# Design review: a minibinder against TusB

The target is the bacterial sulfurtransferase complex subunit TusB.

Target sequence: MAVLNPNIAGGEVQKKIAVLVRERQSEALRMSLGLILVDDLVDVYVLDRKLQAAGETALHLETLKEMDVQVRTNCRENEGMEYLPADAIALSLPRYDHILAY

Starting binder sequence: GGLNVKVYPFSVDGRVVFVLLGYGDEEFPVDEEEAREYARKVLTDPEVAREFIEAAEELMEELSKYPSRRYRKIIKFLRIVVRRLRAR

Predicted complex (target, then binder):
Amino acid sequence: MAVLNPNIAGGEVQKKIAVLVRERQSEALRMSLGLILVDDLVDVYVLDRKLQAAGETALHLETLKEMDVQVRTNCRENEGMEYLPADAIALSLPRYDHILAY
Amino acid sequence: GGLNVKVYPFSVDGRVVFVLLGYGDEEFPVDEEEAREYARKVLTDPEVAREFIEAAEELMEELSKYPSRRYRKIIKFLRIVVRRLRAR
Repeated sequence: MAVLNPNIAGGEVQKKIAVLVRERQSEALRMSLGLILVDDLVDVYVLDRKLQAAGETALHLETLKEMDVQVRTNCRENEGMEYLPADAIALSLPRYDHILAY
Repeated sequence: GGLNVKVYPFSVDGRVVFVLLGYGDEEFPVDEEEAREYARKVLTDPEVAREFIEAAEELMEELSKYPSRRYRKIIKFLRIVVRRLRAR
């Protein structure tokens, strides 16, 4: 039996991160999964265009949903996502510790 | 020390795989290109896939011994990956 130090030392607080998805959609969703797995709180915003939900991007989106990540959009063509108008999204952004734009 | 698990999810040929970057030992650095090539082999070589699944299930069991929110998310993700690999 080994003495384990699972990196639970004090001072480590979950970061609240917004991932903005525009151009590099597959990369953005993959990063979102990575952040979840290091125990950060992640909200995903698909902005200004339709998510090309095929292939790799579709698989990442499905995985995010299975991991209970909130995925929202200001583009009504993105079915299966919660719609928020752009000004509501903008008003929410200051509440995040980090904003990652893709 | 301890269980410093890194899991990097990525997709090869439209399938989701993960790369275990290492845990508990800085002597196991993972080169991203080698990890990507390993993921490709998991998808195309049944023996490598079987070995990967066994390793993932062993890791899930080891991680389950600790009351860690992070580990529970990693276990949940590994379950998804293993399920998808077995459905092939």

All structures and binding outcomes described here are computed predictions, not measurements.

## Helix 3 and the margins of the interface

Round 1 makes the binder substitutions R15H and S64A. R15, on strand 2, only grazes target L59, and S64, on helix 2, has no steady contact with the target. The pair is predicted to be harmless but brings no gain, so the starting design remains the parent sequence. Although the binder shifts, H15 grazes the same leucine and A64 stays uninvolved, which may be why little changes.

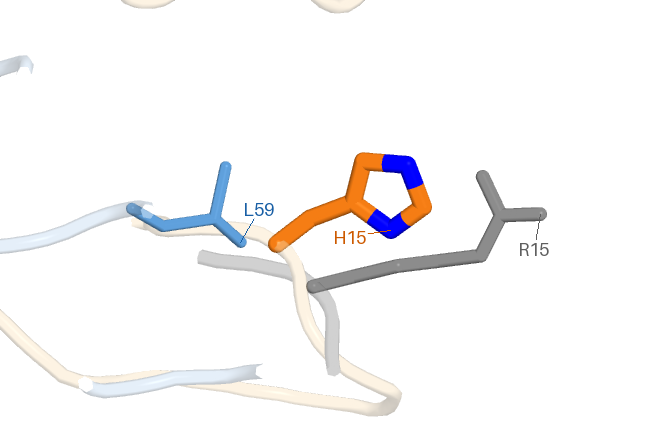
Binder R15H beside target L59, with the old side chain in gray, the new one in orange and the target in blue. Each close-up shows one of several predicted models, with close polar atoms joined by dashes; the discussion ignores those that don't recur across predictions.

Round 2 pairs G2Y with R69Y. G2 is a loop residue with no stable partner, while R69, on helix 3, lies against target Q14 and D39 and forms a salt bridge with the aspartate. The variant is predicted to bind more weakly and is dropped. In a shifted pose, Y2 finds no partner and Y69 only brushes those two target residues. A neutral tyrosine cannot replace the charge pair, which is a plausible cause.

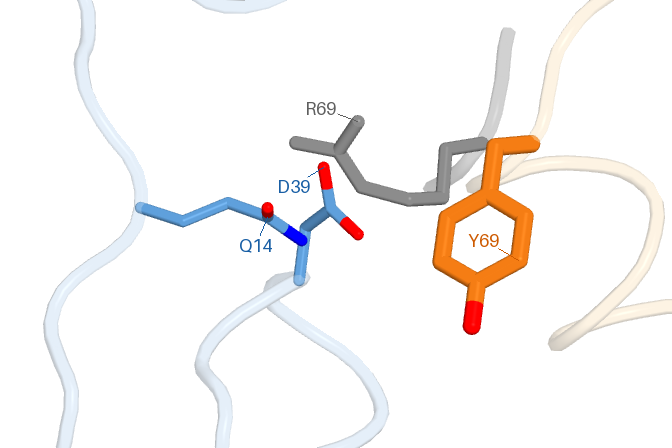
Binder R69Y near target Q14 and D39.

Round 3 changes two helix 3 residues, with K73L and I80K. K73 rests on target I36 and pairs with target D39, and I80 sits against target E66 and M67. By the model, this variant is far less likely to bind, and the parent sequence stays. No reliable pose emerges, so the new contacts are unknown. Removing a salt bridge and putting a charge against a methionine could each be costly.

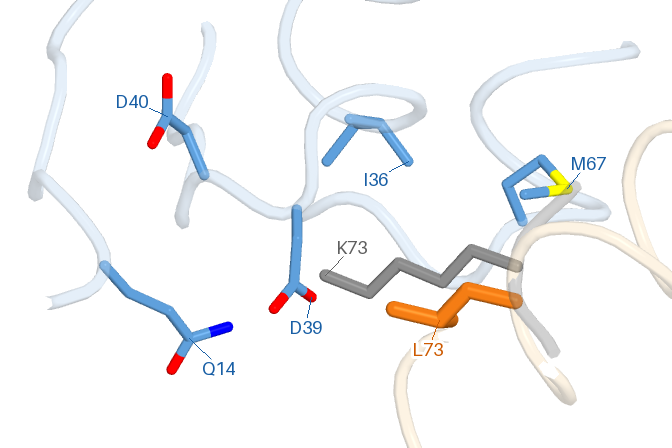
Binder K73L, laid onto the parent pose, among target Q14, I36, D39, D40 and M67.

Round 4 tries K76F and R83H on the same helix. K76 lies along target M67 and forms a salt bridge with target D68, while R83 forms one with target E66. The calculation strongly disfavors the pair and cannot place the binder with confidence. Both substitutions take positive charge away from an acidic patch, a likely but unproven explanation.

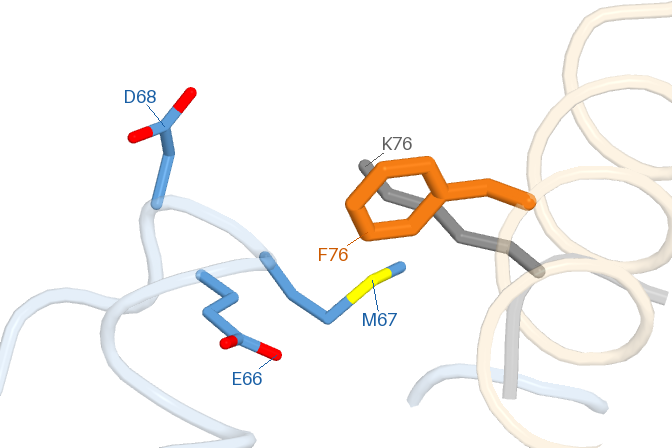
Binder K76F near target E66, M67 and D68.

Round 5 combines R69Y with G2S, again replacing the arginine that meets target Q14 and D39 and a glycine with no lasting contact. The modelled interaction gets weaker. S2 makes no steady contact, and Y69 only skims the arginine's former partners. A similar result with two very different residues at position 2 points to R69Y as the probable cause.

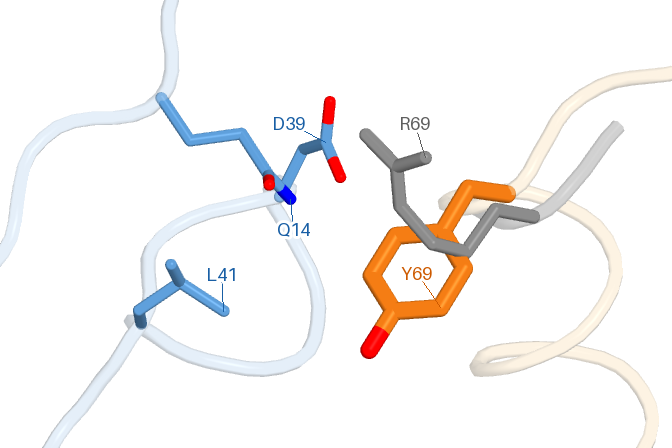
Binder R69Y with target Q14, D39 and L41.

Round 6 introduces G14W and R70F. G14, in a loop, lightly touches target E56 and L59, and R70, on helix 3, lies against target V38 and D39. The pair is predicted to be very harmful. There is no dependable pose to inspect. Tryptophan may strain a loop suited to glycine, or phenylalanine may be a poor neighbor for the aspartate.

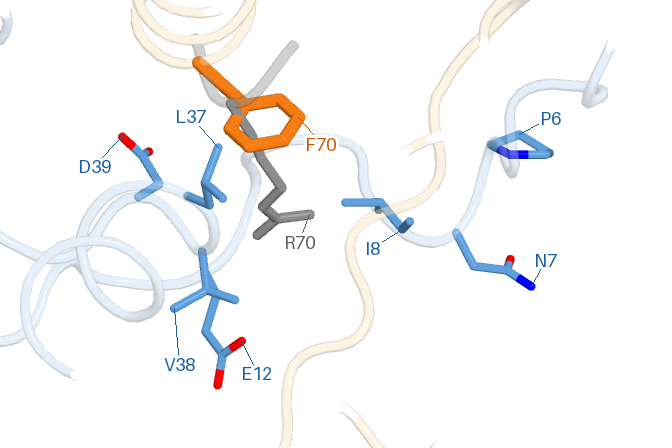
Binder R70F with nearby target residues, including P6, L37, V38 and D39.

## The strands facing target E56, L59 and H60

Round 7 applies S11Y and R69K, still to the starting design. S11, on strand 1, grazes target E56, L59 and H60, and R69 holds its salt bridge to target D39. The variant is disfavored by the calculation. The binder shifts, neither new residue keeps a steady contact, and binder P9 comes off target L33. Lysine preserves the charge but may lack the reach of arginine, while tyrosine may be too large for position 11.

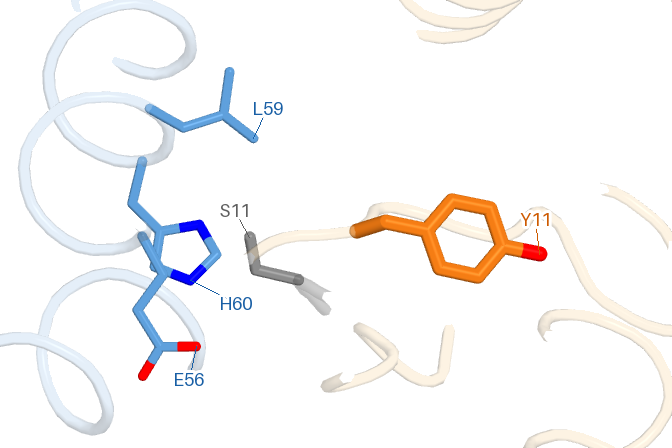
Binder S11Y facing target E56, L59 and H60.

Round 8 makes S11A and V16L. S11 has only the light contacts just described, and V16, on strand 2, just reaches target L59. This variant is predicted to bind much more tightly and becomes the parent sequence, carrying both substitutions forward.

A11 now sits against target E56, and L16 against target L59 and T63. As the pose adjusts, binder P9 gains a backbone hydrogen bond to target R30, and binder F77 trades target T63 for L33. A small nonpolar alanine may let the strand settle closer while the longer leucine fills a gap, though this round cannot divide the credit.

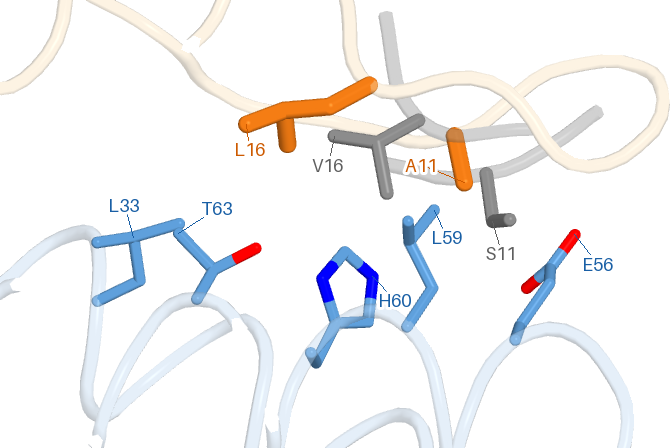
Binder S11A and V16L with target L33, E56, L59, H60 and T63.

Round 9 tests V17M and G22A, at two strand 2 positions with no steady target contact. The modelled interaction gets much weaker, and neither is kept. M17 reaches target L33 and H60, while A22 remains uninvolved. The binder shifts: Y8 and P9 lose their contacts with target R30, F77 replaces L16 on target T63, and binder R36 comes close to the like-charged target R30. The methionine's new packing may come at the cost of a better overall arrangement.

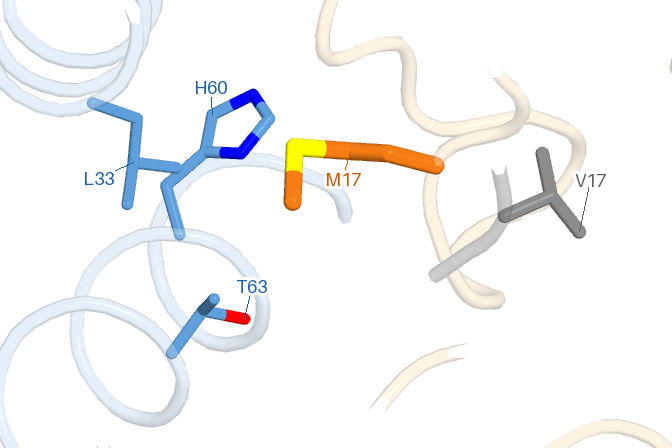
Binder V17M near target L33, H60 and T63.

## Across the face, from target R30 to D68

Round 10 combines G14F with R83Y. In the parent sequence, G14 brushes target L59 and R83 pairs with target E66. The model finds this variant far less likely to bind. The binder adopts a different pose, in which neither aromatic ring has a stable partner. The lost salt bridge and the lost flexibility of glycine are both candidate causes, consistent with rounds 4 and 6.

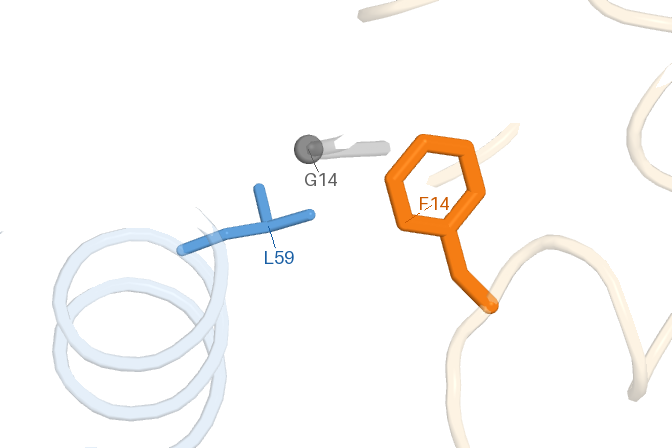
Binder G14F near target L59, with the parent binder laid onto the new pose.

Round 11 brings in two tryptophans, P9W and K76W. P9 nestles against target L33, G34 and L37 and makes the backbone hydrogen bond to target R30. K76 touches target M67, pairs with target D68 and hydrogen-bonds to the backbone of target E66. Binding is predicted to be much weaker.

In the shifted pose, W9 lies on target R30 and L33, and W76 on target M67 and D68, but the hydrogen bonds and salt bridge are gone. Binder Y8 leaves target R30, and binder L16 leaves target L59 and T63. The large rings probably displace the strands from their close fit.

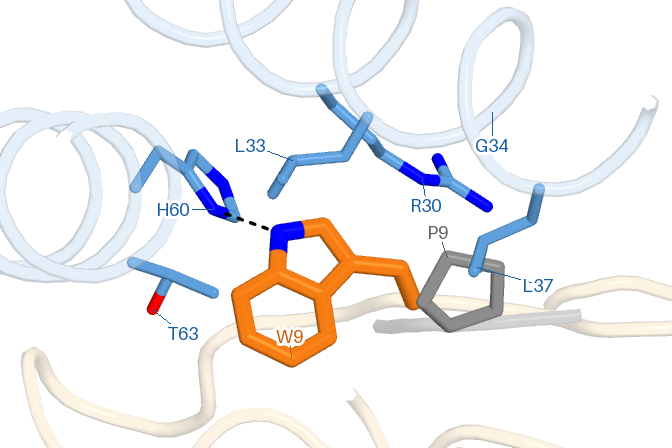
Binder P9W among target residues including R30, L33, G34 and L37.

Round 12 shortens two side chains with A11G and L16A. A11 rests on target E56, and L16 on target L59 and T63. The calculation strongly disfavors the change. G11 only skims target R30, E56 and H60, and A16 retains just target L59. The binder moves, losing the Y8 and P9 contacts with target R30 and the R70 contact with target V38. As in round 8, the way these two positions fill space seems to influence the whole pose.

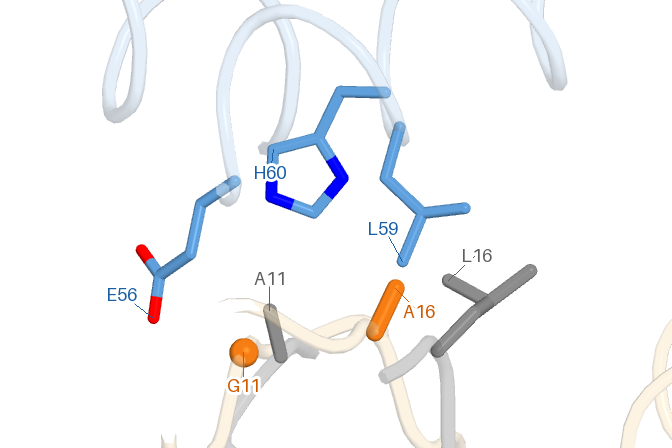
Binder L16A and A11G near target E56, L59 and H60, with the parent binder laid onto the new pose.

Round 13 makes F10L and R84H. F10, on strand 1, grazes target R30 and H60. R84, on helix 3, forms a hydrogen bond with target T63 and a salt bridge with target E66. The pair is predicted to be very harmful. L10 only brushes target H60, H84 only brushes target L59, and binder P9 loses its hydrogen bond. New contacts from binder R36 to target E56 and from binder F77 to target T63 do not compensate. Histidine is probably too short and too weakly charged to replace arginine, though F10L may contribute.

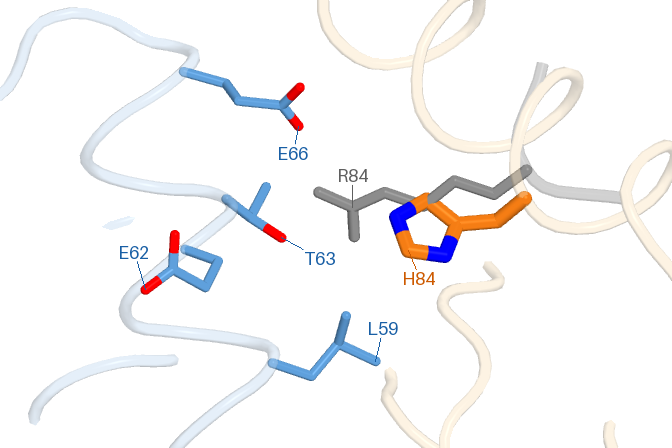
Binder R84H with target L59, E62, T63 and E66.

## The sheet and its surroundings

Round 14 puts valine on each of the two strands, with K6V and L21V. Neither old residue has a steady target contact. The variant is predicted to bind much more weakly. Neither valine engages the target, and binder K73 gains packing against target I36. The contacts do not explain this result.

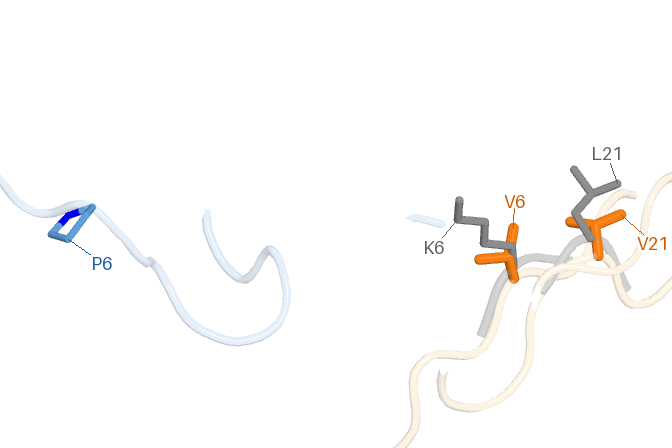
Binder K6V and L21V, shown with target P6.

Round 15 tries Y8E and A11H on strand 1, where Y8 lies against target R30 and A11 against target E56. The modelled interaction becomes far weaker. E8 does form a salt bridge with target R30, but H11 has no stable contact, and in the shifted pose binder P9 leaves target G34 and L37. Histidine may be too bulky here, and the new charge pair apparently cannot offset the lost packing.

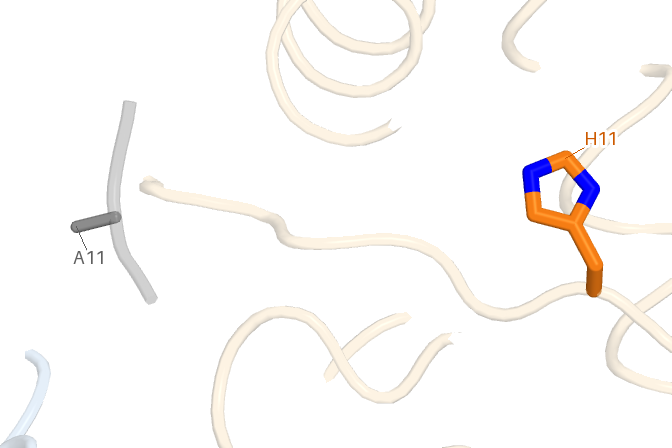
Binder A11H, with the parent binder laid onto the new pose and no target residue close enough to draw.

Round 16 pairs P9I with A11Y, replacing the proline that meets target R30, L33, G34 and L37 and the alanine on target E56. By the model, the result is much less likely to bind. I9 makes no steady contact and Y11 only grazes target E56. As the binder shifts, its Y8 and L16 lose their packing too. This fits a need for compact residues at positions 9 and 11, although neither is tested alone.

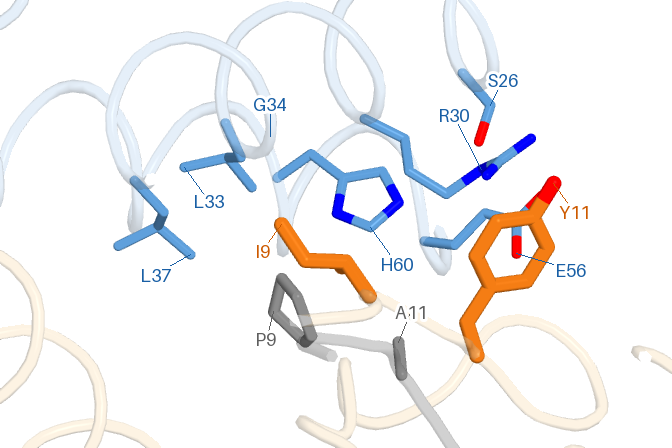
Binder P9I and A11Y among target residues including R30, L33, G34, L37 and E56.

Round 17 combines R15H with P29E. R15 lightly touches target L59, and P29, in a loop, has no steady partner. The variant is predicted to bind more tightly, and both substitutions are kept. H15 still just reaches target L59, and E29 brushes target V3. R15H brings no gain in round 1, which hints at P29E, but that round uses a different parent and a different second substitution. Such faint contacts do not account for the improvement.

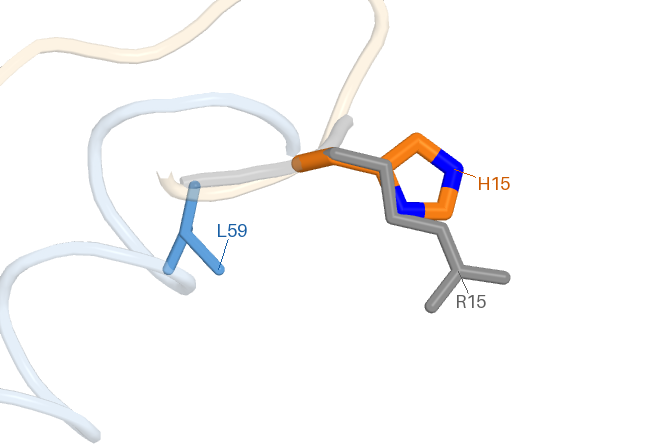
Binder R15H next to target L59.

## The interface as a whole

The best design is the round 17 variant, which carries S11A, R15H, V16L and P29E and is predicted to bind much more tightly than the start.

Final binder sequence: GGLNVKVYPFAVDGHLVFVLLGYGDEEFEVDEEEAREYARKVLTDPEVAREFIEAAEELMEELSKYPSRRYRKIIKFLRIVVRRLRAR

Its interface is modelled with confidence. Besides the strand and helix 3 contacts, it engages the beginning of the target chain. Binder V30 and E32 make backbone-to-backbone hydrogen bonds with target L4 and A2, respectively. Binder Y8, V30 and E32 all lie against target L4, and binder L21 rests on target P6.

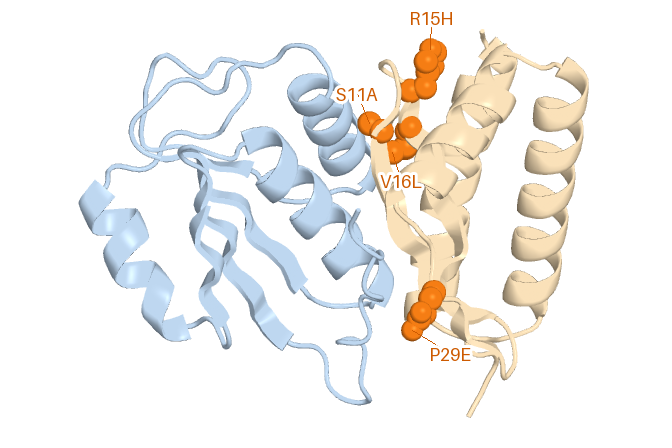
The final complex, with the target in pale blue, the binder in pale orange and the side chains that differ from the start as orange spheres.

## What TusB wants from a binder

The predictions favor a nonpolar center flanked by positive charge. Binder V7, P9, F77 and I80 cover the patch formed by target L33, G34, L37 and M67. On one side, binder R69 and K73 pair with target D39, with R70 lying alongside. On the other, binder K76 pairs with target D68, and binder R83 and R84 with target E66. Long, basic side chains appear to suit all these positions. Every variant that alters one is disfavored, even the one with lysine at 69, although each also carries a second substitution.

On the binder's strands, the calculations favor a close fit in size: proline at 9, alanine at 11 against target E56, and leucine at 16 across target L59 and T63. Binder Y8 and the backbone of P9 hold target R30, and glycine is the safest choice at 14.

The predictions argue against bulky residues at binder positions 9, 11 and 14, against trimming 11 and 16 together, and against removing positive charge from helix 3. They also suggest care with strand residues that seem to touch nothing, and with any new contact that displaces the existing packing.